# Designing a minibinder for ribosome-binding factor A

Ribosome-binding factor A is a bacterial protein that helps the small ribosomal subunit mature. Our target comes from Bacteroidota, and the sequence used here may cover just one domain.

The target sequence: MQEGKRQKQVAGLIQEEVNDVFRRLGMSMMDGGMVSVSSVKITPDLLEARIYLSFFQVADPKATMKKINERAWEIKRDLAARIKTQVRRMPELRFFYDDTLDHVFKMENIFDQIKKDDEAREQGEGTNEEGEKENT

The starting design, an 89-residue minibinder: HSGLSLDEQIEIARSAFYTSYMLYKNGLLSAKEAYELAKDVLRDLGLEKILEKMEKHGLTVENFKSGFKNNPYSREIFEIVMKKFRKLQ

Backbone model:
């Protein structure tokens, strides 16, 4: 059996179920913004699940983290009910703020190319017909 | 709106697509659903021409799924996307 197979199974299960728990408890939308689960990692002994959270349009992520930690008992209760037939023991949950950015930027390249085409058109090359002077 | 600069149109589009991307990343919508939601938001805002330019330059569900830089944006666009998202539920 491959090392870490059970860890991978439990981490994946928790990640799917904890997302749904957050949604059902209204915790996906907190402090005017959105909270998402970035990843779940479980320790090799399966006793601790580390849940990494990302925030979008949340002014003070640390304050939001505090509120989440104050309600951790609700999250643990609901998660345990959903996974108890699939794990021998409910792992302890720890929540971490994930402040990393996604660095795969294919959407940004699209926006860059739009600007590039607009600059080329303004320089008098390409399909520069009517209305060109209205662009900035 | 026809009075918006290209940069302003791009920032609105960026914010709408990023908000929908976060719905997908949070597991609230499939990638296809989130992608179409963002496009529908741009259409509702009268920004179909910027959407057409994005499609010309390779906007696809796969490029959408690849992610975004964190956008410091606009409560207004976030609320518009979320309002439309809630109607789909």
């Amino acid at each position: 059996m491959q090392e870490g197979k059970r860890q991978k199974q439990v981490a994946g299960l928790i990640q799917e179920e904890v997302n749904d728990v957050f949604r059902r408890l209204g915790m996906s939308m907190m402090d005017g913004g959105m909270v998402s689960v970035s990843s779940v990692k479980i320790t090799p002994d399966l006793l601790e699940a580390r849940i990494y959270l990302s925030f979008f349009q949340v002014a003070d992520p640390k304050a939001t983290m505090k509120k989440i930690n104050e309600r951790a008992w609700e999250i643990k209760r609901d998660l345990a009910a959903r996974i108890k037939t699939q794990v021998r023991r409910m792992p302890e949950l720890r929540f971490f703020y994930d402040d990393t950015l996604d660095h795969v930027f294919k959407m940004e390249n699209i926006f860059d190319q739009i600007k590039k085409d607009d600059e080329a058109r303004e320089q008098g090359e390409g399909t520069n017909e009517e209305g060109e002077k209205e662009n900035t | 709106h026809s009075g918006l600069s290209l940069d302003e149109q791009i920032e609105i589009a960026r914010s709408a697509f990023y908000t929908s991307y976060m719905l997908y990343k949070n597991g609230l919508l499939s990638a296809k659903e989130a992608y179409e939601l963002a496009k529908d938001v741009l259409r509702d805002l009268g920004l179909e021409k910027i959407l057409e330019k994005m499609e010309k330059h390779g906007l696809t569900v796969e490029n959408f799924k690849s992610g975004f830089k964190n956008n410091p944006y606009s409560r207004e666009i976030f609320e518009i996307v979320m309002k439309k998202f809630r109607k789909l539920q």

The site on the target spans two regions. One combines strand residues M34 to S38 and F56 with helical N19 and R23 and loop residues such as S28 and M29. The other runs from a loop at L101 to V104 into a helix carrying M107, F111 and I114.

All structures and binding effects described here are computed predictions, not measurements. Each trial applies script-chosen mutations to the best design so far, which we call the baseline.

## The binder's N-terminal loop and third helix

Is there any binding benefit from S5Y? The prediction shows neither benefit nor harm. This loop position trades a small serine for an aromatic tyrosine, but neither version of the binder can be placed reliably on the target, so there are no contacts to interpret. The starting design remains the baseline.

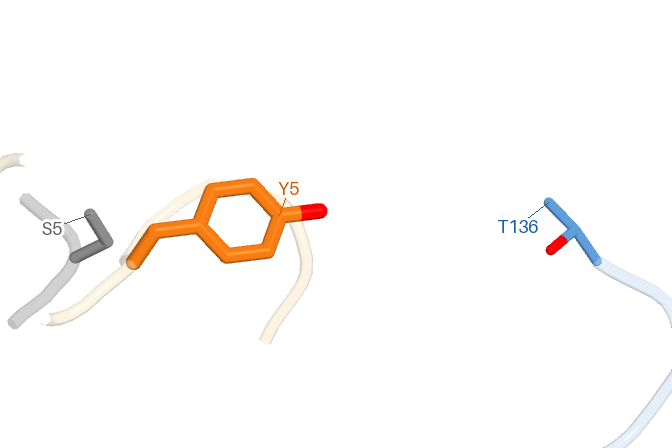
S5Y is shown with target T136, with the old side chain in gray, the new one in orange and the target in blue. Only one of the repeated predictions is pictured each time, with dashes for its possible hydrogen bonds; the discussion ignores those that don't recur across predictions.

Does the K53Q variant lose affinity for the target? No, predicted affinity is about the same. Glutamine removes a positive charge from the binder's third helix, but how the two proteins meet is still uncertain. We keep the lysine.

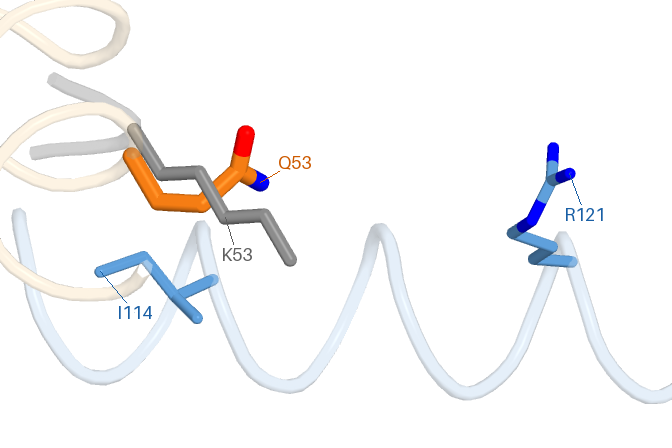
K53Q is shown with target I114 and R121.

## Binder loops and the target helix around M107

Would L28F/S66V disrupt binding? No, it greatly enhances predicted binding, and the pair becomes the baseline. The binder now has a defined position, with both mutated loop residues in the interface: F28 lies against target R23, S28 and M29, while V66 meets target M107.

Each adds nonpolar surface at a different region of the site, which plausibly anchors the binder in two places. This trial alone cannot divide the credit between them.

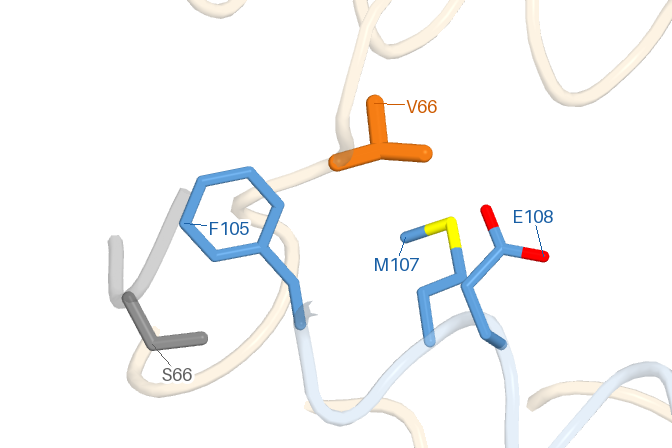
S66V is shown with target F105, M107 and E108, with the old binder overlaid on the new pose.

Would the G67S variant bind better or worse than the baseline? Better, by prediction, so it is carried forward. The loop glycine only grazes target D102 and F105, whereas serine hydrogen bonds to the backbone of target V104.

Nearby, binder K65 gains a salt bridge to target D102 and contact with V104, and binder L59 reaches target M107. Binder A13 and F17 lose touch with target F111 and M107, respectively. Serine, less flexible than glycine and able to donate a side-chain hydrogen bond, may steady the whole loop.

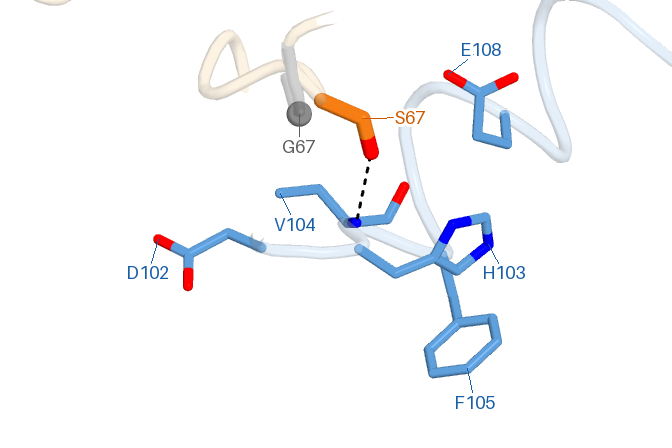
G67S is shown with target D102, H103, V104, F105 and E108.

Is binding better after K53R, or not? Not better: the prediction is essentially unchanged, and lysine stays. Arginine keeps the contact with target I114, adding a hydrogen bond to its backbone and a salt bridge to target D118. However, it also sits near the positive target R121, and binder M54 loses contact with I114. The gains and costs may cancel.

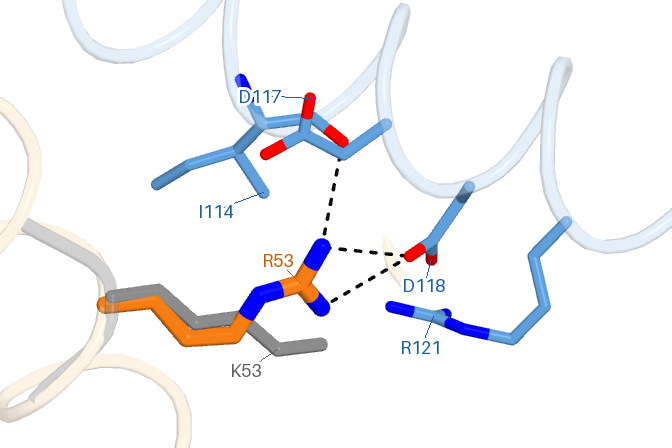
K53R is shown with target I114, D117, D118 and R121.

## The target's strands and the patch around M29

Does M22L bring any binding benefit? Yes, a predicted benefit, and it joins the baseline. In the binder's first helix, methionine contacts target M34, while leucine reaches both M34 and F56. Its branched, less flexible side chain may fit this hydrophobic surface better, even though binder T19 loses its packing with target F56 and binder M54 with target M107.

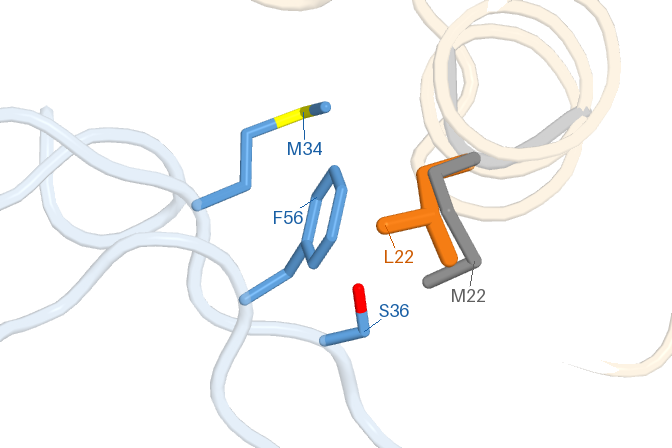
M22L is shown with target M34, S36 and F56.

Does the K25E variant lose affinity? Yes, modelled affinity drops, so we keep lysine. This first-helix position retains its backbone hydrogen bond to target N19 despite the charge reversal.

The changes come elsewhere. The binder gains contacts with target M107 and F111, but its L6 loses target K115, its N26 no longer nestles against target S36, and its K65 loses the salt bridge to target D102. These scattered shifts point to no single cause.

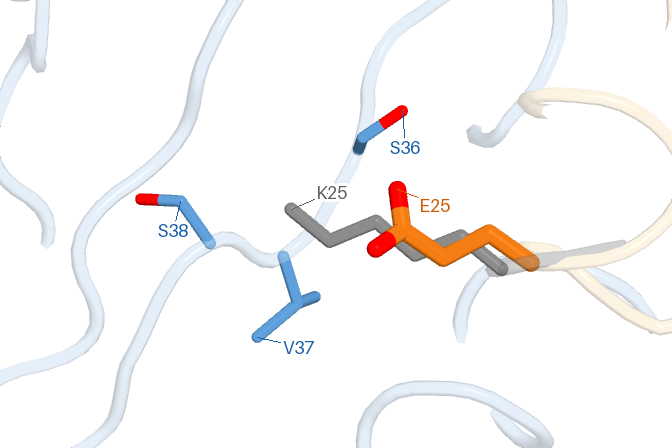
K25E is shown with target S36, V37 and S38.

Would F28Y/S74T disrupt binding? Yes, binding is predicted to weaken, and the pair is dropped. Tyrosine meets the same target residues as phenylalanine: R23, S28 and M29. In the binder's fourth helix, S74 only brushes target Q57, whereas T74 rests against target F56. Binder F68 also gains contact with target L101.

These contacts don't explain the loss. Partly burying tyrosine's hydroxyl could be costly, but neither mutation is tested alone.

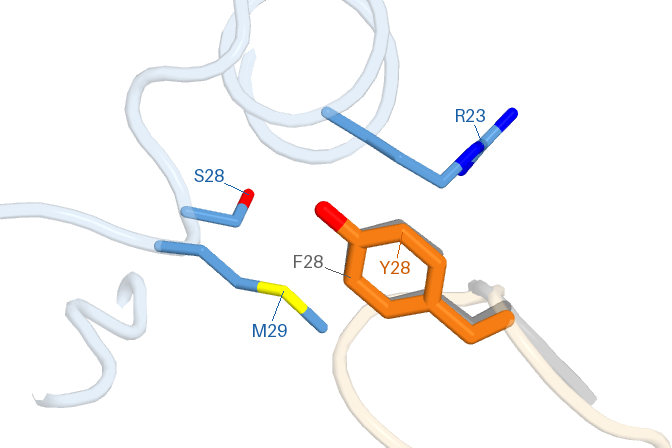
F28Y is shown with target R23, S28 and M29.

Would the F28D variant bind better or worse than the baseline? Far worse, according to the prediction. The ring's packing against target R23, S28 and M29 gives way to glancing contact with R23 and M29. Aspartate might seem a natural partner for arginine, but no salt bridge appears, suggesting that this patch rewards broad nonpolar coverage. F28 stays.

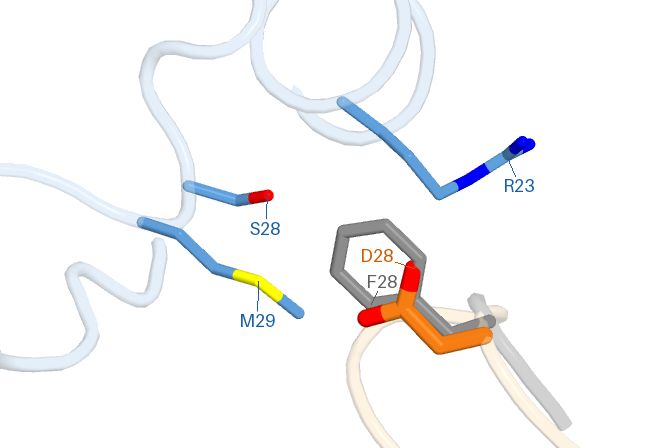
F28D is shown with target R23, S28 and M29.

Is binding better after F28L, or not? No, it is computed to be far worse, and the baseline holds. Leucine still meets target R23 but loses S28 and M29, and binder N26 loses its backbone hydrogen bond to R23.

Because this restores the starting residue alone, it shows that F28 matters in its own right. Hydrophobicity is apparently not enough without the ring's reach and flat shape.

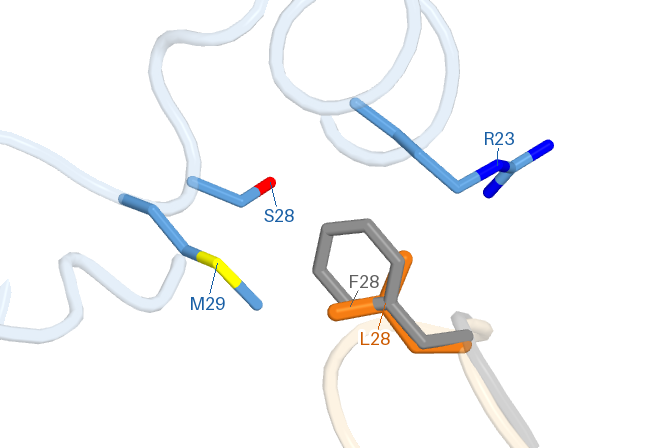
F28L is shown with target R23, S28 and M29.

## Around the rim of the interface

Is there any binding benefit from L6F/F64N? None. The pair is a predicted liability and is set aside. In the binder's first helix, F6 contacts target I114, K115 and D118, just as leucine does. In the loop, F64 skims target M107, and N64 skims K106 and M107.

Meanwhile, binder I50 loses target I114, and binder K65 loses both target D102 and V104. Those indirect losses may explain the result, though we can't assign them to either mutation.

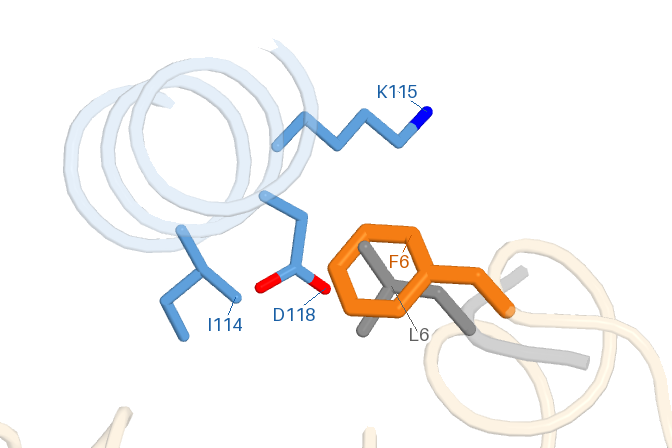
L6F is shown with target I114, K115 and D118.

Does the K69I/F85L variant lose affinity? Yes, it is expected to, so neither mutation is kept. Binder loop position 69 has no lasting target contact as lysine or isoleucine. In the fourth helix, F85 touches target M29, and the smaller leucine does not. That lost contact is a plausible cause, although K69I could also affect the loop.

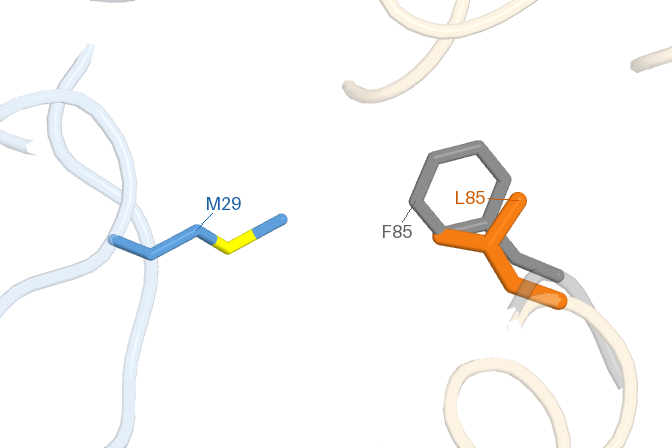
F85L is shown with target M29.

Would K25F disrupt binding? Yes, predicted binding suffers, and lysine stays again. Phenylalanine trades the backbone hydrogen bond to target N19 for packing against target S36 and V37, and the binder also gains contacts with target F105, M107 and I110.

However, binder K65 loses target D102 and V104, and binder S67 loses its hydrogen bond to V104. Both replacements for K25 cost the distant D102 salt bridge, hinting that extra nonpolar contact does not make up for disturbing that loop.

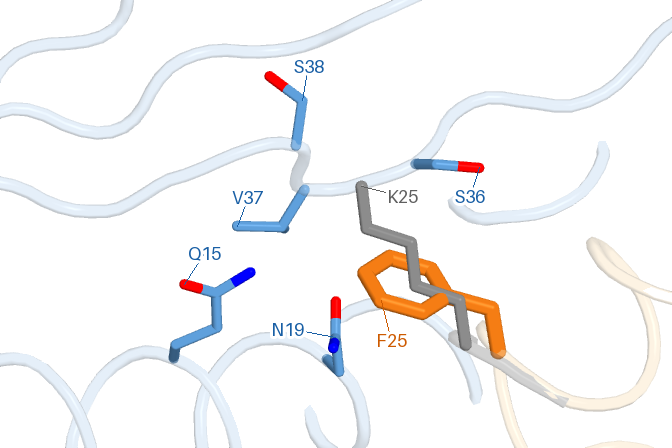
K25F is shown with target Q15, N19, S36, V37 and S38.

## Target F56, the L101 loop and M29

Would the T19V/I50L/S67G variant bind better or worse than the baseline? Worse, in the prediction, so it is discarded. In the first helix, V19 turns threonine's light touch on target M34 and F56 into closer contact with F56. In the third, L50 meets target I114 as isoleucine does.

Glycine at 67 gives up the hydrogen bond to target V104. Binder K65's salt bridge to target D102 and binder N26's packing against target S36 also disappear. S67G is the likeliest cause, since the opposite mutation helps on its own, but the other two may contribute.

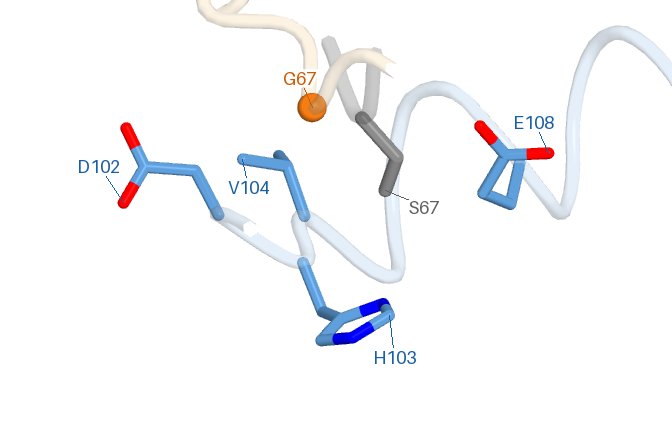
S67G is shown with target D102, H103, V104 and E108.

Is binding better after S15D/F68P/S74T, or not? Yes, it is predicted to be better, and all three enter the baseline. Position 15, in the first helix, makes no consistent target contact before or after. At loop position 68, phenylalanine meets target F56, while proline meets target L101. T74 exchanges serine's faint contact with target Q57 for packing against F56.

Proline may stiffen the loop while threonine takes over at F56. No mutation is isolated here, and S74T also appears in a losing pair, so its own effect is unknown.

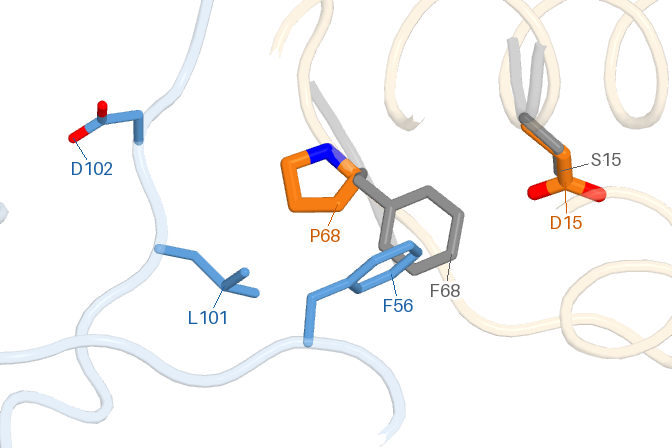
F68P and S15D are shown with target F56, L101 and D102.

Does F85H offer any binding benefit? None. It is a liability in the prediction, and F85 stays. Histidine is aromatic but smaller and more polar, and it loses the contact with target M29. Leucine loses the same contact, which suggests that a large nonpolar ring is needed to reach the methionine.

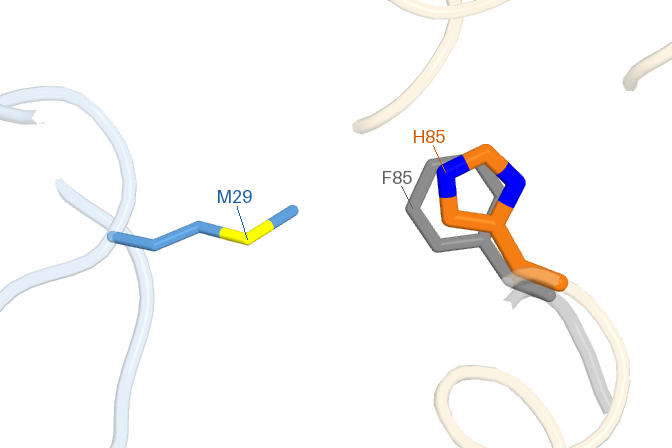
F85H is shown with target M29.

## The whole interface

The best design carries S15D/M22L/L28F/S66V/G67S/F68P/S74T. It is predicted to bind far better than the start, with a confidently modelled interface.

Its sequence: HSGLSLDEQIEIARDAFYTSYLLYKNGFLSAKEAYELAKDVLRDLGLEKILEKMEKHGLTVENFKVSPKNNPYTREIFEIVMKKFRKLQ

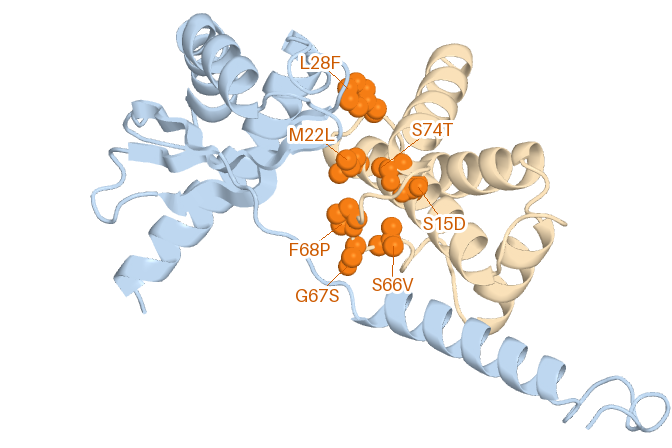
The final complex is shown with the target in pale blue, the binder in pale orange and side chains that differ from the start as orange spheres.

So what does this target want? Around its M29, the predictions favor phenylalanine at binder positions 28 and 85, with M82 alongside. Position 28 is the most sensitive one tested. Over target M34 and F56, they favor leucine at binder position 22, within a surface that includes Y18, L23, T74 and F78. Binder N26 and R75 add hydrogen bonds nearby.

At the target loop from L101 to V104, the predictions favor a small hydrogen-bonding serine at binder position 67, accompanied by K65 for the salt bridge and P68 against L101. The target's nonpolar M107, F111 and I114 are covered by binder I10, I50, M54, L59 and V66. Binder D7 and R14 pair with target K115 and E108, although most of these supporting positions are not tested individually.

The predictions argue against aspartate or leucine at binder position 28, smaller or more polar residues at 85, glycine at 67, and glutamate or phenylalanine at 25. They also favor protecting the salt bridge to target D102, which several weaker variants lose even as they gain contacts elsewhere.